Edits to a minibinder against a bacterial GNAT family acetyltransferase

Target acetyltransferase sequence: MESDLYLETDRLIIRNHRLDDWEDLYEYLSIPEIYRFEPGKPLTREEAKIINRQRCESDVFLVVELKQKQKMIGHLYTARLKPDVFMTWELGYIFHPLYQNRGYCSEAAAAYCRYAFTTLRAHKVTAFCNPLNAPSWKVLENIGMEREGHIRQKAFFRTDERGNPIWHDAYAYGILNPLHV

Starting binder sequence: MSEKISDEEKFEILKAYAKNKDKNNDLVREFLAEKGVGVAGSSESIGTLLMQLSDDDWRELEEKLKKQ

Backbone model:
Amino acid sequence: MESDLYLETDRLIIRNHRLDDWEDLYEYLSIPEIYRFEPGKPLTREEAKIINRQRCESDVFLVVELKQKQKMIGHLYTARLKPDVFMTWELGYIFHPLYQNRGYCSEAAAAYCRYAFTTLRAHKVTAFCNPLNAPSWKVLENIGMEREGHIRQKAFFRTDERGNPIWHDAYAYGILNPLHV
Amino acid sequence: MSEKISDEEKFEILKAYAKNKDKNNDLVREFLAEKGVGVAGSSESIGTLLMQLSDDDWRELEEKLKKQ
């Protein structure tokens, strides 16, 4: 399902994927470092083309484009959680390593939260991150989310050489719609 | 049967998955877990996780999605 989304900040455009985004997507999703706290493995060039093509039809993956370079430097994802009547969305993000620690992720995430609260009428936006991923949870705190919990052994993305899950914890974060309180 | 699955075929399988995400998410998460591919609590990375499947696994997934 395709949606026409366009959000603009001082430095960024947040928008749907286009077919010609695949090379910028490949540039960061092929970097092994990205997967330290993410499931999966570095994408090949052909896999990036397939994923980007599917994301052009998605309403949950959004490009973050840096205006100055006209370059996709990362993406947001957001999904409405079940049950729908709770009006809660989950937010995640992955940014190109060379464009991290410059305030871009916070700028994009804050803009999306504002859009979710004012246009989608979301009651809450939630996020999860590995406690060891301090840059990621600092973004969540910088945009006004509160840590709501520390969930022990929430998930695993990989197994060890014997096939045993490598479990990791999660911090749970949330921010409530200021228009509802 | 065919050991090699084309990129176009992978895209069509992803498209079939996406047509009814609410029904297909549980099936695909169980499938990924059965194949030993990392399982997240959220569905954000299902597409990228599916890239780890073998050609035979892609064919098996295609058959399962056709059933529902």
């Amino acid at each position: 399902m395709e949606s026409d989304l366009y959000l603009e900040t001082d430095r960024l455009i947040i928008r749907n994927h286009r077919l010609d985004d695949w090379e910028d997507l490949y540039e960061y999703l092929s970097i092994p470092e990205i997967y330290r706290f993410e499931p999966g493995k570095p994408l090949t060039r052909e896999e990036a083309k397939i994923i980007n093509r599917q994301r052009c039809e998605s309403d949950v993956f959004l490009v973050v484009e840096l205006k100055q370079k006209q370059k996709m430097i990362g993406h947001l994802y957001t999904a409405r959680l079940k049950p729908d009547v709770f009006m809660t969305w989950e937010l995640g993000y992955i940014f190109h390593p060379l464009y991290q620690n410059r305030g871009y992720c916070s700028e994009a995430a804050a803009a999306y939260c504002r859009y979710a609260f004012t246009t989608l009428r979301a009651h809450k936006v939630t996020a999860f991150c590995n406690p060891l991923n301090a840059p990621s949870w600092k973004v969540l705190e910088n945009i006004g989310m509160e840590r709501e919990g520390h969930i022990r052994q929430k998930a695993f993305f990989r197994t060890d050489e014997r096939g045993n899950p490598i479990w990791h914890d999660a911090y749970a974060y949330g921010i409530l719609n200021p228009l509802h309180v | 049967m065919s050991e090699k699955i084309s990129d176009e075929e992978k895209f069509e399988i992803l498209k079939a998955y996406a047509k009814n995400k609410d029904k297909n998410n549980d099936l695909v998460r169980e499938f990924l877990a059965e194949k030993g591919v990392g399982v997240a609590g959220s569905s954000e990375s299902i597409g990228t996780l599916l890239m780890q499947l073998s050609d035979d696994d892609w064919r098996e997934l295609e058959e399962k999605l056709k059933k529902q």

All structures and outcomes here are computed, so statements about binding describe the quality of a predicted interface and rest on no experiment.

1. The first variant changes binder Asp7 to Ala, Ala33 to Leu, Val39 to Trp and Glu44 to Arg. Asp7, in helix 1, touches target Ile50 near target Glu46, while Glu44, in helix 3, touches target Tyr77 near target Glu38. Ala33, in helix 2, has no lasting contact, and Val39, in a loop, grazes target Phe156 and Phe157. The variant ranks higher than the start and becomes the best design so far. Ala7 still meets target Ile50, Arg44 lies against target Phe61 and Tyr77, and Leu33 and Trp39 make little or no contact. Removing two acids from beside target acids probably relieves repulsion, though no edit is tested alone.

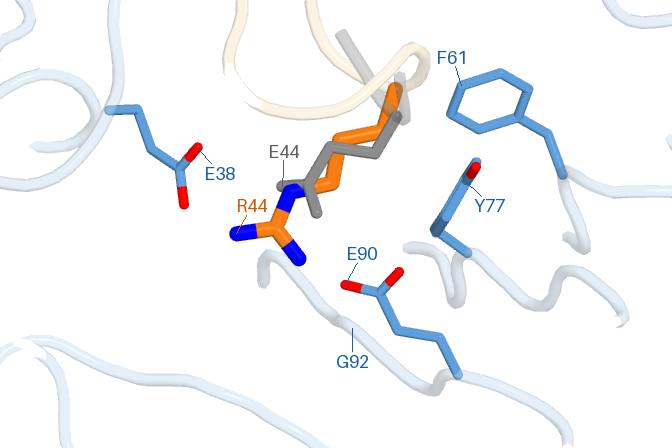
Binder Glu44 to Arg, with the old side chain in gray, the new one in orange, and target Glu38, Phe61, Tyr77 and Glu90 in blue. Throughout, dashed lines are the polar contacts of just the one model drawn; some don't hold up in repeat predictions, and the text doesn't count them.

2. Binder Leu14 to Lys replaces a helix 1 side chain that rests against target Gln54. This variant is expected to be a much weaker binder and is set aside. It has no reliable placement on the target, so its contacts are unknown. A plausible reason is the cost of partly burying a charge where leucine offers a nonpolar surface.

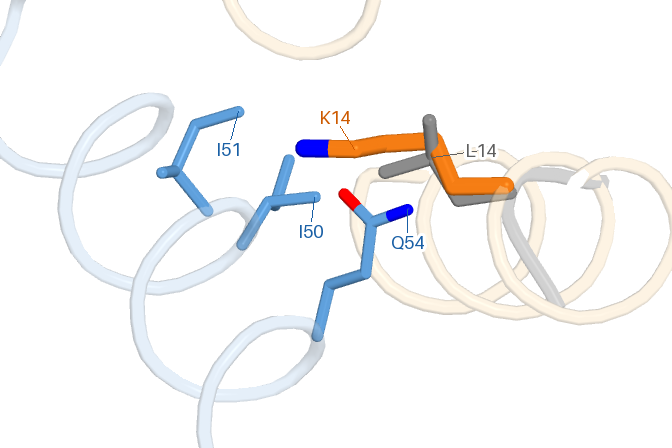
Binder Leu14 to Lys, overlaid on the earlier design's pose, with target Ile50, Ile51 and Gln54.

3. This variant changes binder Ala7 to Ser, Phe11 to Leu, Lys15 to Ile and Gln52 to Glu. Ala7 touches target Ile50, Phe11 covers target Arg53 and Gln54, Lys15 brushes target Glu57, and Gln52, in helix 3, meets target Lys41. The combination ranks far lower and is dropped. No dependable complex emerges. Losing the broad aromatic face of Phe11 may matter, but the edits cannot be separated here.

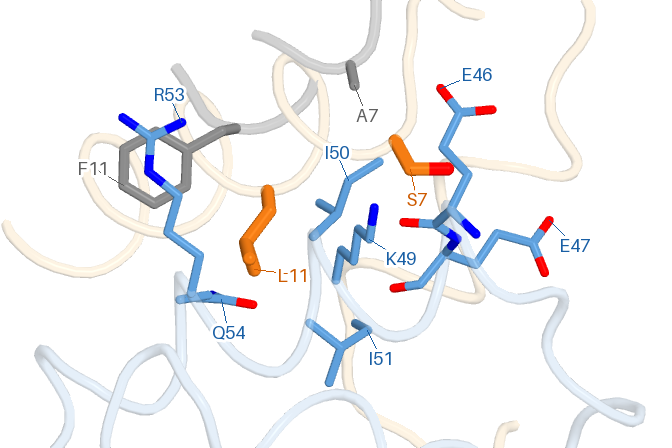
Binder Phe11 to Leu and Ala7 to Ser, overlaid on the earlier design's pose, with target Glu46, Ile50, Arg53 and Gln54.

4. Binder Gln52 to Val alters only the residue beside target Lys41. The edit is predicted to be harmful, so Gln52 stays. Valine still touches that lysine, but binder Ser43 loses a hydrogen bond to target Tyr77, and binder Arg44 leaves target Phe61. A short, branched side chain suits helices less well and may shift how helix 3 sits.

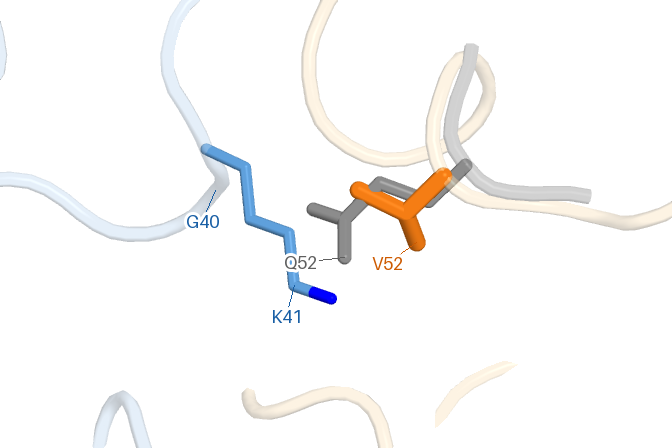
Binder Gln52 to Val beside target Gly40 and Lys41.

5. The binder edits are Leu14 to Asn, Lys15 to Val, Ala18 to Glu and Met51 to Gln. Leu14 contacts target Gln54, Lys15 skims target Glu57, and Ala18 has no regular partner. Met51, in helix 3, nestles among target Leu43, Glu47, Ile50 and Ile51. The variant underperforms badly in silico and is discarded. Its position on the target is uncertain. Polar amides at binder positions 14 and 51 probably weaken nonpolar packing, although the other edits may contribute.

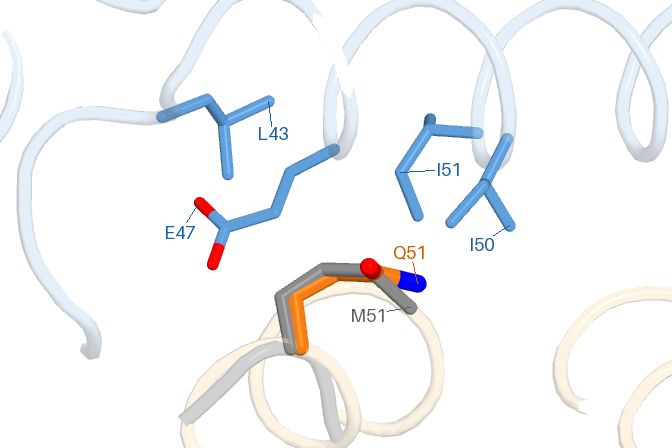
Binder Met51 to Gln, overlaid on the earlier design's pose, with target Leu43, Glu47, Ile50 and Ile51.

6. Binder Gln52 to Glu, next to target Lys41, now comes alone. It ranks lower and is not kept. Glu52 retains the contact and adds a hydrogen bond to that lysine's backbone, so the contacts do not explain the decline. The drop is smaller than in variant 3, suggesting that the helix 1 edits there carry a cost of their own.

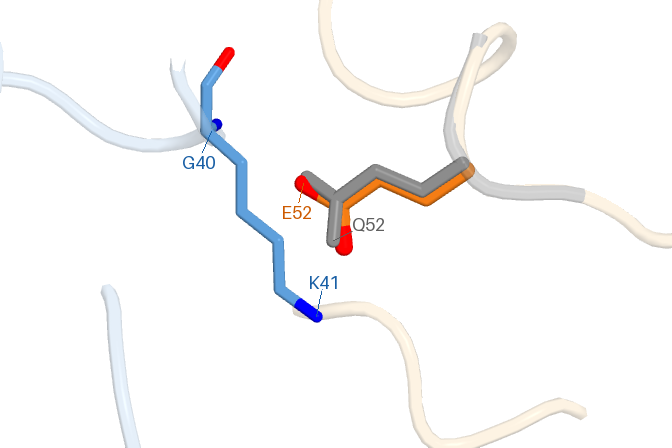
Binder Gln52 to Glu beside target Gly40 and Lys41.

7. Binder Ser45 to Asn enlarges a helix 3 residue that touches target Pro39. The edit is predicted to be helpful and joins the best design so far. Asn45 keeps the proline contact, and binder Gln52 now also reaches target Gly40. The larger side chain may settle the helix more snugly against this target loop.

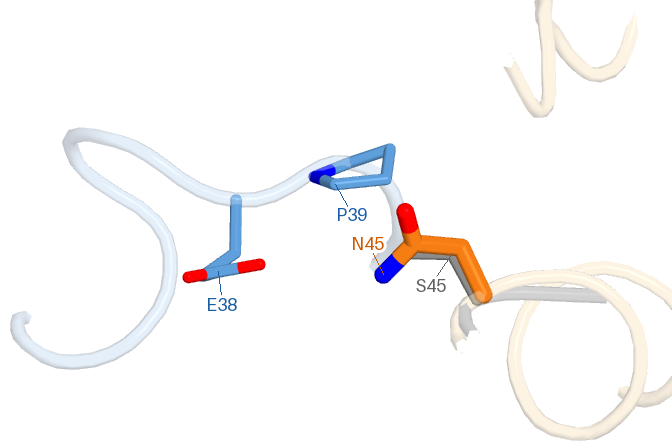
Binder Ser45 to Asn with target Glu38 and Pro39.

8. Binder Trp39 to Val restores the starting residue, together with Gly47 to Pro in helix 3. Trp39 only grazes target Pro39, Ala155, Phe156 and Phe157, and Gly47 hardly reaches target Ile51. The pair outperforms the best design so far in silico and is carried forward. Val39 rests on target Phe156 and forms a backbone-to-backbone hydrogen bond with target Phe157, while Pro47 meets target Gln54. Binder Leu33 gains contact with target Phe156, and binder Ala40 with target Pro39 and Phe157. Binder Ala7, Asp22 and Ser43 lose their respective links to target Glu46, Lys82 and Tyr77. Since valine makes only glancing contact in the starting design, its closer fit probably depends on the proline or on earlier edits.

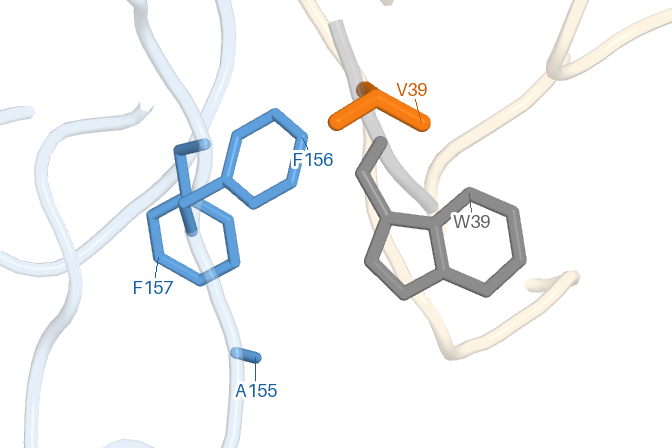
Binder Trp39 to Val with target Ala155, Phe156 and Phe157.

9. Binder Leu14 to Lys is tried on the updated design, where leucine still adjoins target Gln54. It is expected to hurt severely, and Leu14 remains. Again no trustworthy bound arrangement is found. The same result in two backgrounds supports the inference that this spot tolerates a positive charge poorly.

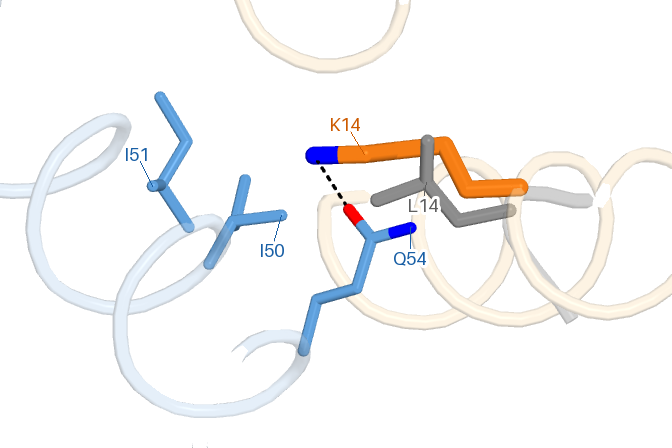
Binder Leu14 to Lys with target Ile50, Ile51 and Gln54.

10. This variant changes binder Glu8 to Tyr, Gly38 to Ile and Arg44 to Ile. Glu8, in helix 1, forms a salt bridge with target Arg53, and loop residue Gly38 brushes target Phe157. Arg44 lies along target Phe61 and Tyr77 and by now pairs with target Glu90. The result is expected to be a weaker binder and is set aside. Both salt bridges vanish, though Ile44 keeps the aromatic contacts. Ile38 reaches target Phe156, Phe157 and Arg158, but binder Leu33 and Val39 lose target Phe156, and the backbone bond from Val39 breaks. Lost charge pairing, a displaced loop or both could be responsible.

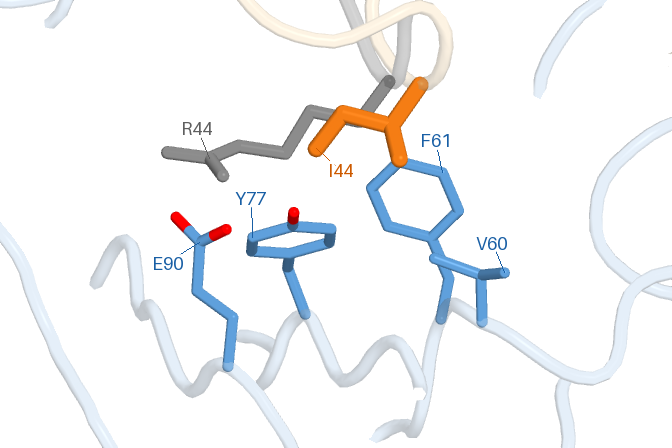
Binder Arg44 to Ile with target Val60, Phe61, Tyr77 and Glu90.

11. The binder edits are Ala40 to Ser, Leu50 to Met and Trp58 to Leu. Loop residue Ala40 touches target Pro39 and Phe157, while Leu50 in helix 3 and Trp58 in helix 4 have no persistent target contact. The variant ranks higher and becomes the best design so far. Ser40 keeps only the proline contact, and Met50 and Leu58 stay off the interface. Binder Lys10 gains a salt bridge with target Glu46, and binder Gln52 gains hydrogen bonds to target Glu47 and the backbone of target Lys41. Binder Thr48 loosens from target Ile51, and binder Met51 from target Glu47. The benefit may be indirect, through repacking of the binder's helices, and cannot be assigned to one edit.

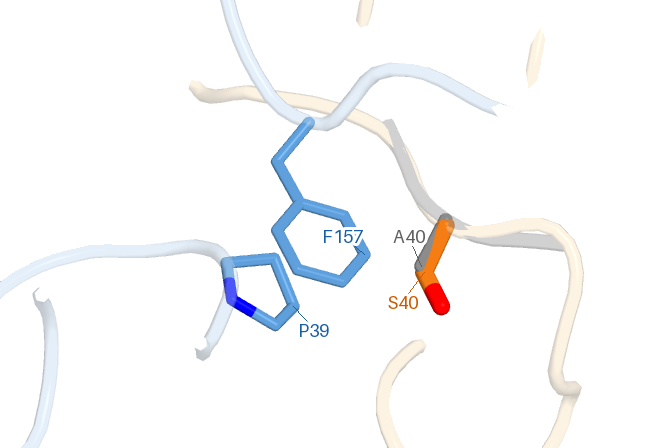
Binder Ala40 to Ser with target Pro39 and Phe157.

12. Binder Thr48 to Ala, Met51 to Leu and Gln52 to Glu all fall in helix 3. Thr48 skims target Leu43, Ile51 and Arg55, Met51 contacts target Ile50 and Ile51, and Gln52 bonds to target Lys41 and Glu47. Together the edits are predicted to be harmless but bring no clear gain, and none is kept. Ala48 makes only light contact, Leu51 retains both isoleucines and adds target Glu47, and Glu52 keeps only the hydrogen bond to the target backbone. Binder Lys15 pairs with target Glu57, while binder Leu14 leaves target Gln54. These shifts, or the newer background, may offset the cost that Glu52 shows alone.

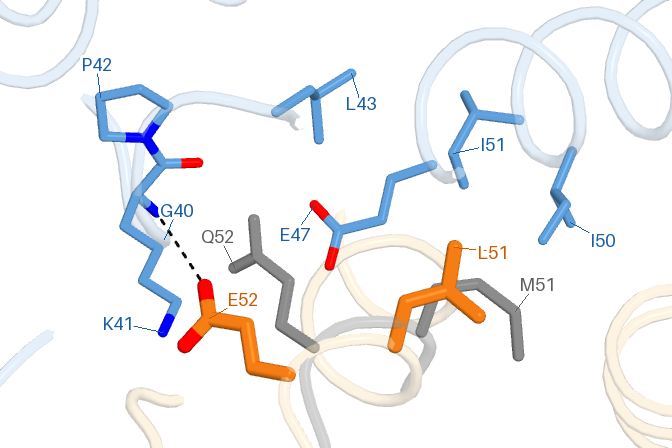
Binder Gln52 to Glu and Met51 to Leu with target Gly40, Lys41, Glu47, Ile50 and Ile51.

13. This variant combines binder Phe11 to Tyr, Arg44 to Lys and Thr48 to Ala. Phe11 covers target Arg53 and Gln54, Arg44 engages target Phe61, Tyr77 and Glu90, and Thr48 sits loosely near target Ile51. It ranks about level with the best design so far, which stands. Tyr11 keeps the ring contacts and adds a hydrogen bond to target Glu57. Lys44 keeps the aromatic neighbors without the salt bridge, and Ala48 settles against target Ile51. The gains and the loss may cancel, or each may matter little.

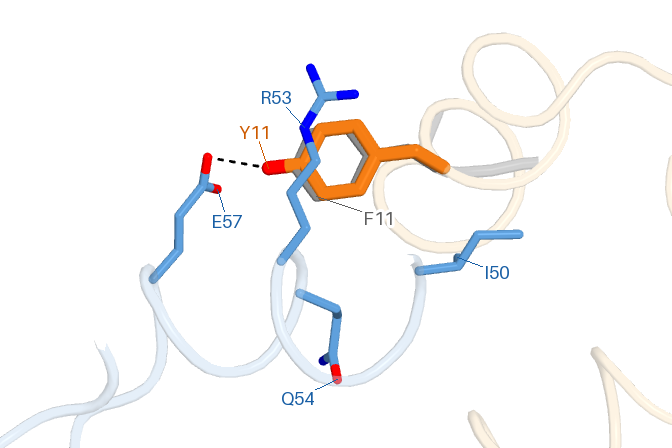
Binder Phe11 to Tyr with target Ile50, Arg53, Gln54 and Glu57.

14. Binder Thr48 to Ala, on its own, trims the side chain that grazes target Leu43, Ile51 and Arg55. It is expected neither to help nor to hurt, and Thr48 stays. Alanine fits against target Ile51, suggesting that a small side chain suffices and that the threonine hydroxyl adds little.

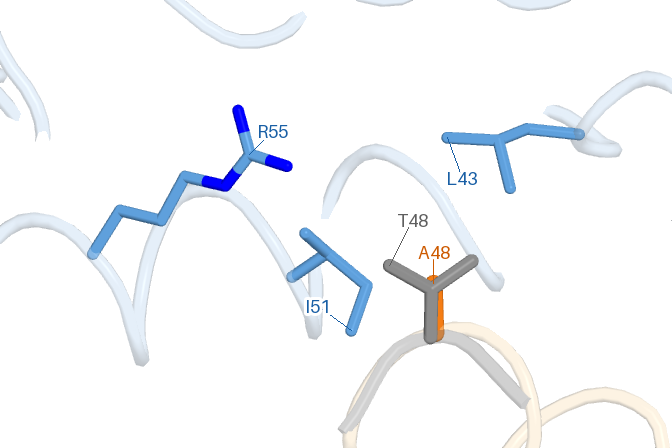
Binder Thr48 to Ala with target Leu43, Ile51 and Arg55.

15. The binder edits are Ala7 to Leu, Glu8 to Asp, Leu33 to Ile and Leu49 to Phe, the latter in helix 3. The old residues contact target Ile50, Arg53, Phe156 and Pro39, respectively. The variant ranks far lower and is dropped. Leu7 meets target Glu46 instead of Ile50, and Ile33 scarcely reaches target Phe156. Asp8 keeps the salt bridge, Phe49 spans target Pro39 and Gly40, and binder Ser40 and Thr48 gain target Phe157 and Ile51, respectively. Poorer fit at binder positions 7 and 33 may contribute, but the contacts do not account for so large a fall.

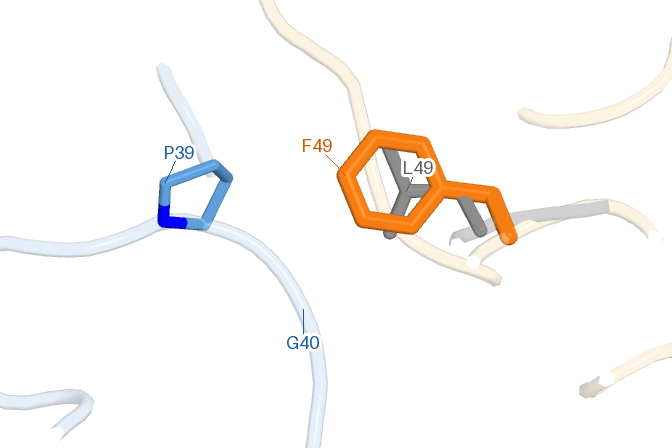
Binder Leu49 to Phe with target Pro39 and Gly40.

The best design overall is variant 11, which ranks far higher than the start and has a confidently predicted interface. It carries Asp7 to Ala, Ala33 to Leu, Ala40 to Ser, Glu44 to Arg, Ser45 to Asn, Gly47 to Pro, Leu50 to Met and Trp58 to Leu.

Final binder sequence: MSEKISAEEKFEILKAYAKNKDKNNDLVREFLLEKGVGVSGSSRNIPTLMMQLSDDDLRELEEKLKKQ

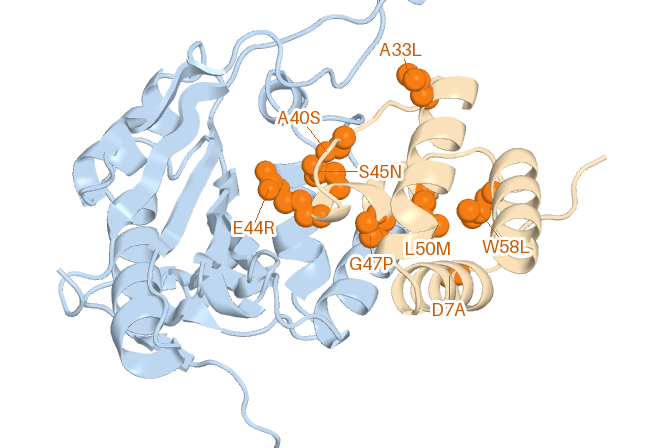
The final complex, with the target in pale blue, the binder in pale orange and side chains that differ from the start as orange spheres.

Along the target helix bearing Ile50, Ile51 and Gln54, the predictions favor a nonpolar binder face: small Ala7, an aromatic ring at 11, Leu14, Pro47, and Met or perhaps Leu at 51. Complementary charges flank it, with binder Glu8 facing target Arg53 and binder Lys10 facing target Glu46. Binder position 48 accepts Thr or Ala.

At the target loop from Pro39 to Lys41, the favored design uses binder Ser40, Asn45, Leu49 and the neutral amide of Gln52. Target Phe156 is met by the nonpolar binder residues Leu33 and Val39, the latter also bonding through its backbone to target Phe157. Binder position 44 appears to suit a long, positive side chain that can lie along target Phe61 and Tyr77 near target Glu90.

Single edits argue against Lys at binder position 14 and, less strongly, Val or Glu at 52, although Glu is tolerated in one combination. More tentatively, because the evidence comes from grouped edits, the predictions favor avoiding acids at binder positions 7 and 44, polar residues at 14 and 51, and bulky side chains at 7 and 38.